The target was the acyl carrier protein of Diaphorina citri.

Target sequence: ADEAPPGKPTFNEVTQRVLKVVKAYDKVTADKLTTESHFINDLGLDSLDHVEVIMAMEDEFGFEIPDRDAEKLLHVKDVIRYIADREDVYE

Starting antibody Fv: VH: EVQLVQSGAEVKKPGASVKVSCEASGYTFTDYFMNWVRQATGQGPEWMGWMNPENGETGYAQKFQGRVTLTGDTSISTAYMELSSLRSEDTAVYYCARRARTIGKGSKSGLDLWGRGTLVTVSS VL: DIVMTQSPSILSASVGDRVTITCRASQTGISLYAWYQQKPAEAPKLLIYKASILDSGVPSRFSGSGSGTEFTLTISSLQPDDFGIYYCQQLKGRRMNFGQGTKVEIK

Computed backbone of the complex, before any changes:
């Protein structure tokens, strides 16, 4: 039998999972990473790196992010907010 | 040795189903999506779908939606592809191939390990 | 659906030649690209992922580049082992699209 899906995450759990994904990326240094960080301007990612980060989030959270939405996810907090909205999670 | 071992060739009649197995060894089965790709003689590869062995999630190419079922059994590190309502144009070599579940951090975004393929022949 | 178109379909070349294969995606988007080599009666073998990163054990004469909708695979000095069929592949989300292939054969 298939495993039941995980329970609904809290906002803090979404935040920590997003930070974990970004922190694991090769070019990112932990000292520069905050929820306010801009992927390109603050973390030094180029446009291909940004694509990779978005695709890593899709893999982590198990849903596709339409291109139109993905283009707007430029700060770590934008990703957190987007995922929290999709998961119907507050706080 | 890191490898994907597929079941043997199959001959089927139109309207039948086929189930091809793909046993992974030498790596952590649940760390990779399993993809299935088929290739008819003289043609390019055609992607059929993905399966996440961690949780059983799947996604299918629209061409195969409704006819293909991808499954896995983590206790024996084996993925399966079942294709129903076979037609002569389904004659092809069917490959399993893995892709890292996480992109980034040294992970590859390509299909870095392939099975040797399973020939499925559909003839009346 | 995104169509991946390769050019040329057939490339005749001699050992030592520099060869370039082009792959064009019908649309831009959030995607990553890879290249594969296939020899007769074998499964495809990954050469390049993320447009430009060589897979382990792939000779340095292979290189990839490109962005947007156009990507290239270059072999700087063609060797006898390099004859075969080359495919580009797009990864979009978890979905994949392959090009139709480029056969590299002896001139």
């Amino acid at each position: 039998a298939d495993e039941a899906p995980p329970g609904k995450p809290t906002f803090n759990e979404v935040t920590q999972r997003v930070l974990k994904v970004v922190k694991a990326y090769d070019k990112v240094t932990a000292d520069k990473l905050t929820t306010e960080s801009h992927f390109i301007n603050d973390l030094g990612l180029d446009s291909l790196d940004h694509v990779e980060v978005i695709m890593a989030m899709e893999d982590e959270f198990g849903f596709e992010i339409p291109d139109r939405d993905a283009e707007k996810l430029l700060h770590v907090k934008d990703v957190i907010r987007y995922i929290a909205d999709r998961e119907d999670v507050y706080e | 040795e890191v490898q994907l071992v597929q079941s043997g060739a199959e001959v089927k009649k139109p309207g039948a189903s086929v189930k091809v197995s793909c046993e992974a060894s030498g790596y952590t089965f649940t760390d990779y999506f399993m993809n299935w790709v088929r290739q008819a003689t003289g043609q390019g590869p055609e992607w059929m779908g993905w399966m996440n062995p961690e949780n059983g999630e799947t996604g299918y190419a629209q061409k195969f939606q409704g006819r293909v079922t991808l499954t896995g059994d983590t206790s024996i590190s084996t993925a399966y592809m079942e294709l129903s309502s076979l037609r002569s144009e389904d004659t092809a070599v069917y490959y399993c191939a893995r892709r890292a579940r996480t992109i980034g951090k040294g992970s590859k975004s390509g299909l870095d390990l392939w099975g040797r393929g399973t020939l499925v022949t559909v003839s009346s | 659906d995104i169509v991946m178109t390769q050019s040329p379909s057939i490339l005749s070349a001699s050992v030592g030649d520099r060869v370039t294969i082009t792959c064009r995606a019908s649309q831009t988007g959030i995607s990553l690209y890879a290249w594969y080599q296939q020899k007769p009666a074998e499964a495809p073998k990954l050469l390049i992922y993320k447009a430009s990163i060589l897979d382990s054990g792939v000779p340095s004469r292979f290189s990839g580049s490109g962005s947007g909708t156009e990507f290239t695979l270059t072999i700087s000095s063609l060797q006898p082992d390099d004859f075969g069929i080359y495919y580009c592949q797009q990864l979009k989300g978890r979905r994949m699209n392959f090009g139709q292939g480029t056969k590299v054969e002896i001139k």

All structures and binding outcomes described here were predicted computationally, and none was measured.

The first step, L:Lys92Ser in CDR-L3, was predicted to be harmful (H: and L: mark the antibody's heavy and light chains, each numbered sequentially; target residues have no prefix). The lysine had formed a salt bridge with Asp67, whereas the serine could not be placed reliably. A short, neutral side chain cannot replace that charge pair, which probably explains the loss. The starting design remained the current lead.

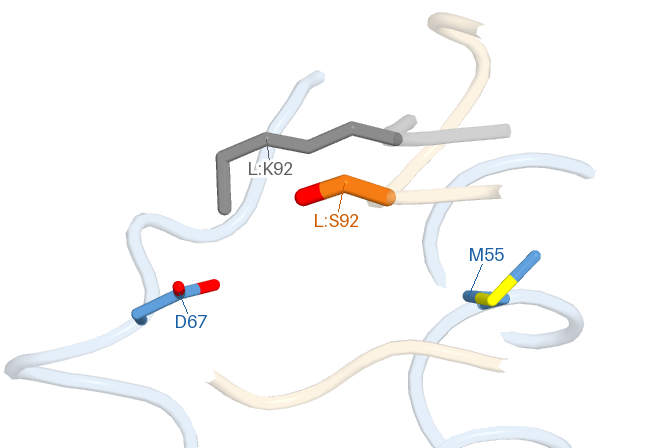
L:Lys92Ser beside Met55 and Asp67, with the old side chain in gray, the new one in orange and target residues in blue. The close-ups each come from a single predicted structure, whose polar contacts are dashed; a bond that most other predictions lack is treated as absent in the text.

H:Lys105Ser, in CDR-H3, left the ranking about where it was. The lysine had rested against Ala24, while the serine lay against Tyr25 and hydrogen-bonded to Asp26. One set of contacts appeared to have been traded for another of similar worth, and the change was not kept.

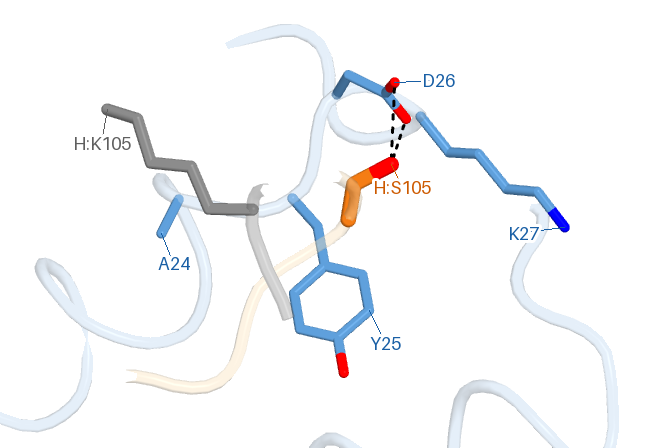
H:Lys105Ser with target residues Ala24, Tyr25, Asp26 and Lys27.

In CDR-L1, L:Ile30Val was predicted to be harmless but brought no gain. Valine, one carbon smaller, kept the contacts with Ile54, Met55 and Asp67 and the backbone hydrogen bond to Asp67, but no longer reached Val51 or Ala70. The remaining contacts with this helical surface apparently sufficed. Isoleucine stayed.

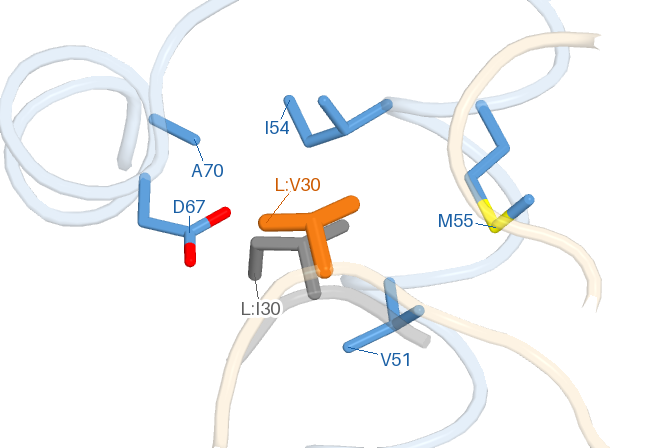
L:Ile30Val among target residues Val51, Ile54, Met55, Asp67 and Ala70.

With H:Arg99Lys in CDR-H3, the design ranked level with the current lead. The arginine's salt bridge to Asp59 dwindled to a marginal contact. Meanwhile H:Thr102 met Glu52 and hydrogen-bonded to Asp59, H:Ile103 moved from Met55 to Ala24, and L:Ile30 also lost Met55. The gains may have offset the losses, and arginine was retained.

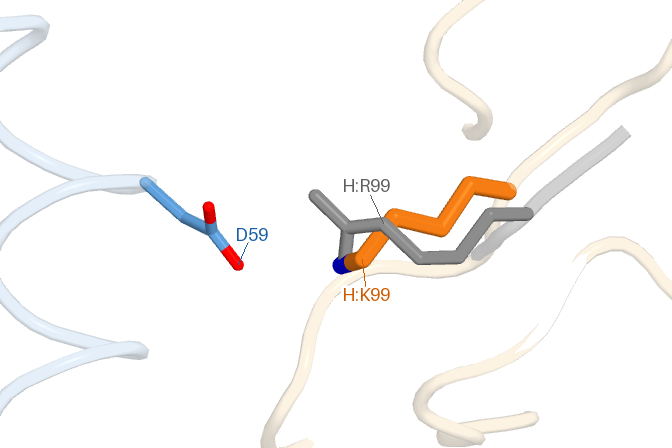
H:Arg99Lys and target residue Asp59.

L:Ser31Leu, in CDR-L1, gave a poorer predicted binder and was discarded. The serine had only grazed Val51 and Met55, and the leucine's position was uncertain. Although those hydrophobic neighbours might seem to suit leucine, there may have been too little room for it; the contacts did not settle the cause.

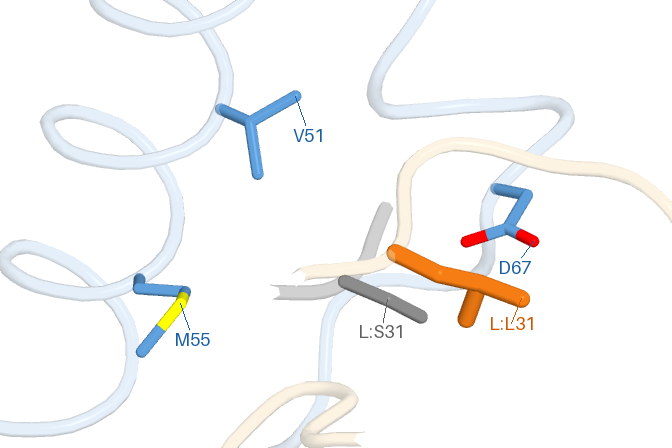
L:Ser31Leu near target residues Val51, Met55 and Asp67.

The next change, H:Ile103Tyr in CDR-H3, improved the modelled interface. Isoleucine had leaned on Met55, whereas tyrosine lay against Val21, Ala56 and Glu60 and hydrogen-bonded to Glu60. Its neighbour H:Thr102 gained hydrogen bonds to the Ala56 backbone and, through both side chain and backbone, to Asp59. A ring tipped with a hydroxyl plausibly suited this meeting of nonpolar and acidic helical residues, and may have settled the adjoining loop. This design became the current lead.

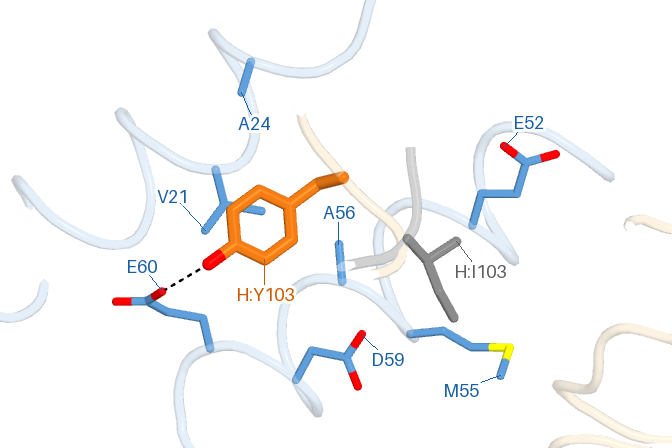
H:Ile103Tyr with target residues including Val21, Met55, Ala56, Asp59 and Glu60.

L:Leu32Ile, in CDR-L1, made no appreciable difference to the ranking. Both isomers contacted Met55. Elsewhere, L:Lys92 gained a salt bridge to Glu58 and contact with Glu64, and L:Arg94 hydrogen-bonded to the Glu60 backbone. Against this, H:Phe33 lost its packing with Asp59, L:Ile30 its packing with Asp67, and H:Thr102 its bond to Ala56. These shifts seemed to cancel, and leucine stayed.

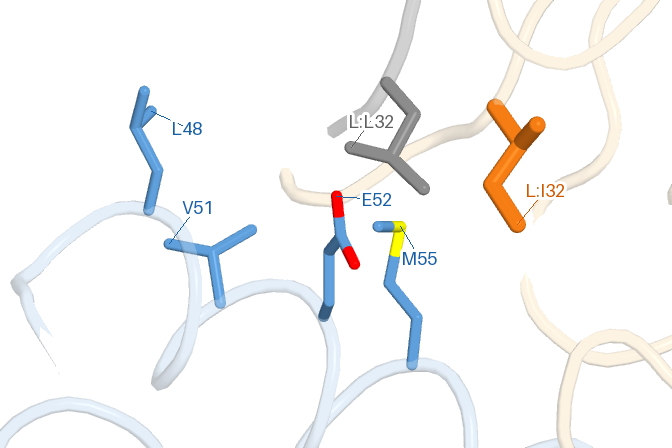
L:Leu32Ile beside target residues Leu48, Val51, Glu52 and Met55.

In CDR-L3, L:Gly93Ser was predicted to be helpful. Glycine had made only faint contact with Met55, Glu58 and Asp59, but serine hydrogen-bonded to Glu58 and sat against Glu64. H:Thr102 added a bond to the Met55 backbone, and L:Arg94 switched its hydrogen bond from the backbone of Asp59 to that of Gly62. Supplying a small donor beside a carboxylate probably contributed to the gain. The change joined H:Tyr103 in the current lead.

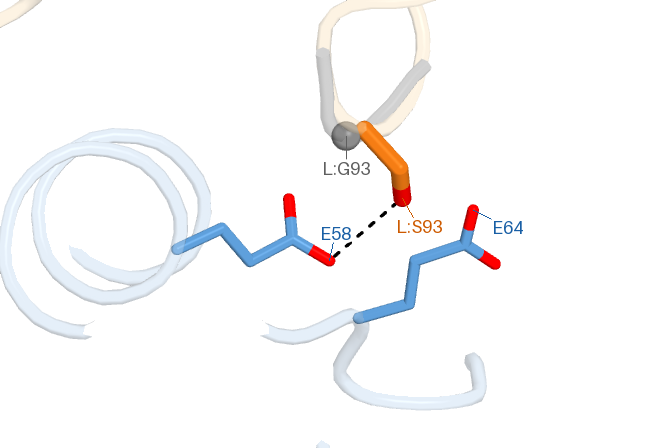
L:Gly93Ser with target residues Glu58 and Glu64.

L:Ile30Phe, in CDR-L1, produced a better predicted binder. Phenylalanine preserved the contacts with Val51, Ile54, Asp67 and Ala70 and the backbone hydrogen bond to Asp67, giving up Met55 while extending to His50 and Glu71. L:Arg94 lost its bond to Gly62. Since valine and isoleucine had fared alike, the benefit may have come from a broad ring spanning surface that neither could reach. The change was carried forward into the current lead.

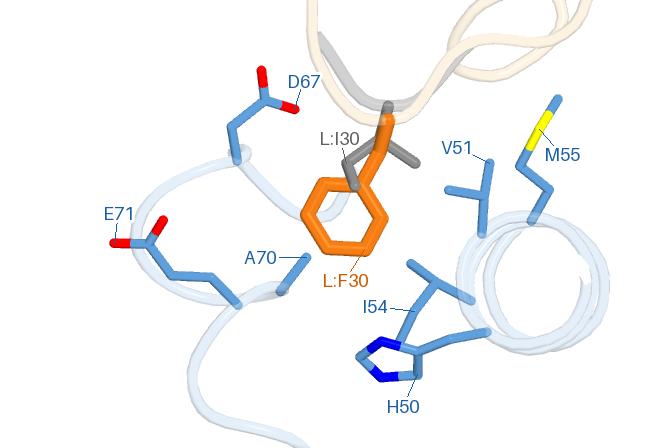
L:Ile30Phe among target residues His50, Val51, Ile54, Met55, Asp67, Ala70 and Glu71.

After L:Lys50His in CDR-L2, the modelled interface deteriorated. Lysine had lain along Glu52 and formed a salt bridge with it, while histidine scarcely reached that residue. Being shorter and mostly uncharged at neutral pH, histidine was presumably an inferior partner for the carboxylate. Lysine was kept.

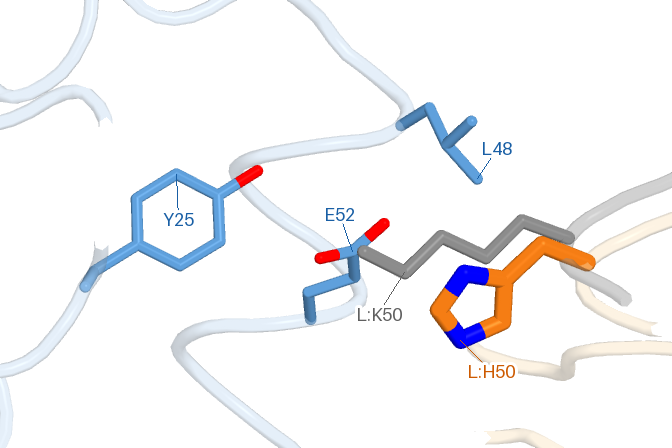
L:Lys50His near target residues Tyr25, Leu48 and Glu52.

H:Glu57Gln, in CDR-H2, ranked much like the current lead and was not adopted. Either side chain merely brushed Gly62 in a target loop. Removing a negative charge might be expected to help against so acidic a target, but this position seemed too peripheral for it to matter.

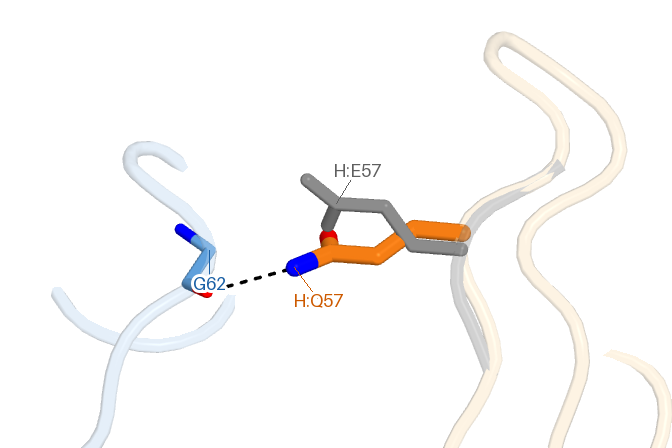
H:Glu57Gln and target residue Gly62.

The CDR-H3 change H:Lys105Trp was predicted to be neutral. In the current lead the lysine only skimmed Ala24 and Asp26, and tryptophan did no more, although H:Tyr103 picked up a contact with Ala24. Together with the earlier serine, this suggested an edge position largely indifferent to size and to losing its charge. Lysine remained.

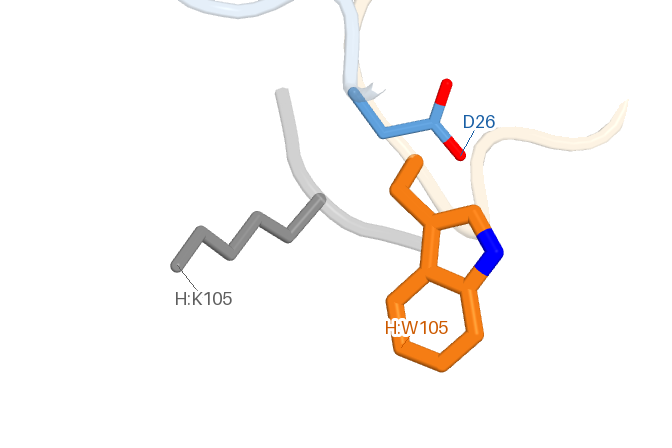
H:Lys105Trp and target residue Asp26.

L:Gly29Asp, in CDR-L1, ranked far worse. The glycine had been just within reach of Asp67; with aspartate, the binding pose shifted and the new carboxylate lay near the similarly charged Asp26. Repulsion from the acidic surface was a likely cause, though losing glycine's backbone freedom next to L:Phe30 could also have mattered. The change was dropped.

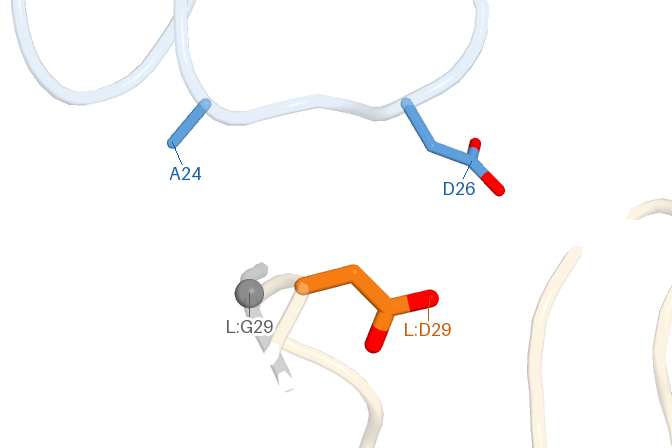
L:Gly29Asp with target residues Ala24 and Asp26, the old binder superimposed on the new pose.

L:Arg94Glu, a charge reversal in CDR-L3, yielded a much poorer predicted binder and was rejected. Arginine had rested on Asp59 and Gly62. The variant adopted a different pose, in which the glutamate sat near another acid, Asp46. Although the arginine formed no salt bridge in the current lead, its charge probably complemented the acidic stretch around Asp59, where glutamate would be repelled.

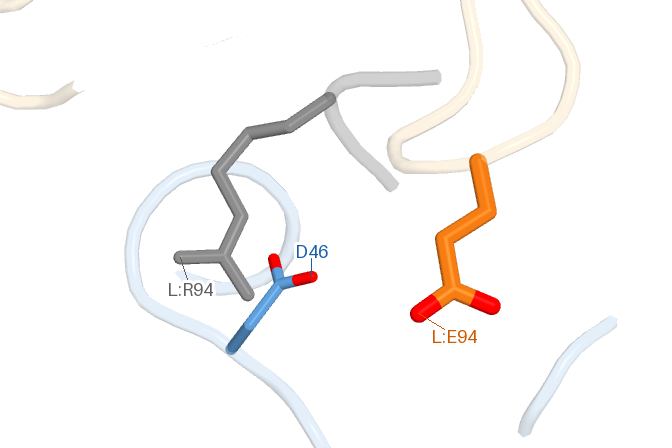
L:Arg94Glu with target residue Asp46, the old binder superimposed on the new pose.

The reversion L:Ser93Gly in CDR-L3 was predicted to be very harmful. It removed the hydrogen bond to Glu58 and the contact with Glu64, leaving only slight contact with Met55 and Glu58. L:Lys50 gained a hydrogen bond to Tyr25, contact with Leu48 and a salt bridge to Asp49, but these evidently did not compensate. The result reinforced the value of the serine, which stayed.

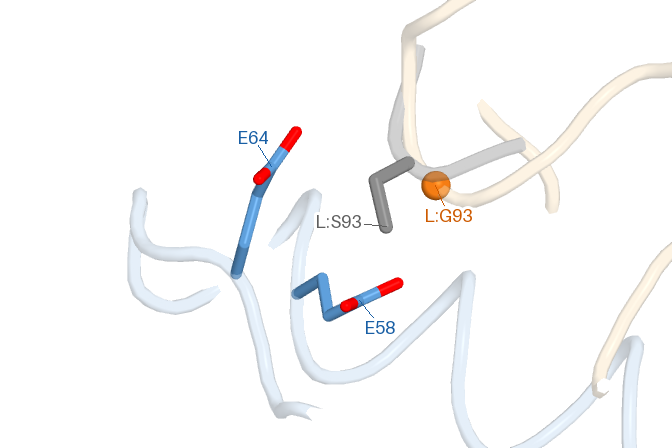
L:Ser93Gly with target residues Glu58 and Glu64.

At the same position, L:Ser93Thr ranked worse than the current lead. Threonine still hydrogen-bonded to Glu58 but nestled against that residue instead of Glu64. New contacts appeared between H:Tyr103 and Ala24, with hydrogen bonds from H:Ser109 to Glu52 and from L:Lys50 to Tyr25. The contacts did not fully explain the decline; the extra methyl group may have disturbed the fit beside Glu64. Serine was retained.

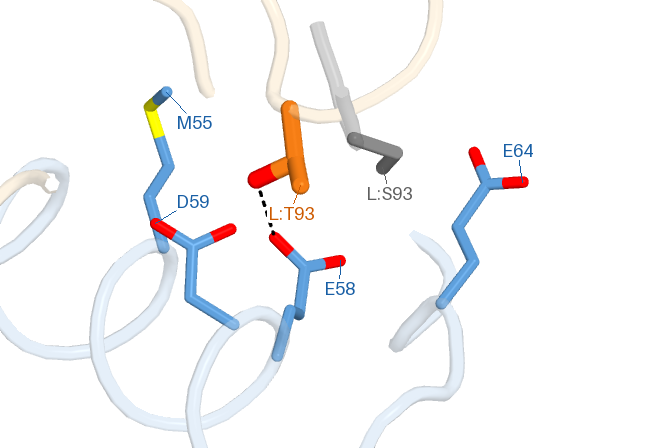
L:Ser93Thr among target residues Met55, Glu58, Asp59 and Glu64.

The best design overall combined H:Ile103Tyr, L:Gly93Ser and L:Ile30Phe. It ranked far better than the starting antibody, and its interface was predicted with moderate confidence.

Final design: VH: EVQLVQSGAEVKKPGASVKVSCEASGYTFTDYFMNWVRQATGQGPEWMGWMNPENGETGYAQKFQGRVTLTGDTSISTAYMELSSLRSEDTAVYYCARRARTYGKGSKSGLDLWGRGTLVTVSS VL: DIVMTQSPSILSASVGDRVTITCRASQTGFSLYAWYQQKPAEAPKLLIYKASILDSGVPSRFSGSGSGTEFTLTISSLQPDDFGIYYCQQLKSRRMNFGQGTKVEIK

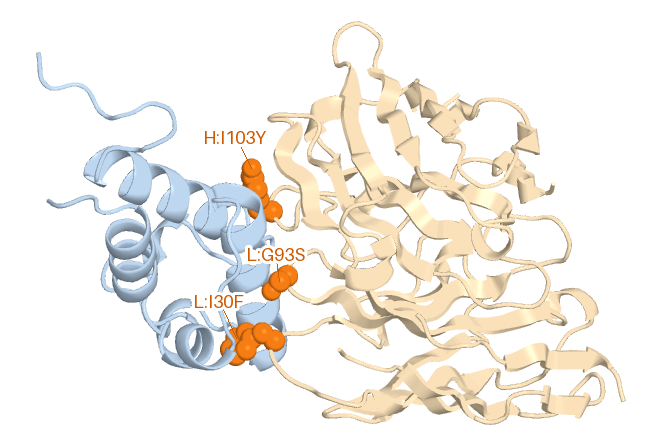
The whole final complex, with the target in pale blue, the binder in pale orange and side chains that differ from the start as orange spheres.

For this target, the predictions favored a binder that covered the nonpolar helical surface and met the surrounding acids with positive charges and hydrogen-bond donors. Aromatic side chains were preferred at two positions: L:Phe30 over Val51, Ile54 and Ala70, and H:Tyr103 over Val21 and Ala56, with its hydrogen bond to Glu60. L:Leu32 and L:Leu91 covered Met55, while H:Phe33, H:Arg99 and H:Thr102 gathered around Asp59. Among the polar contacts, the predictions favored L:Lys50 opposite Glu52, L:Lys92 opposite Asp67, L:Arg94 near Asp59, and the small hydroxyl side chain of L:Ser93 at Glu58, where both glycine and threonine fared worse.

The changes tried at H:Glu57 and H:Lys105 mattered little. The predictions disfavored leucine in place of L:Ser31, the loss of either salt-bridging lysine and, especially, acidic replacements for L:Gly29 or L:Arg94, which brought negative charge to an already acidic surface.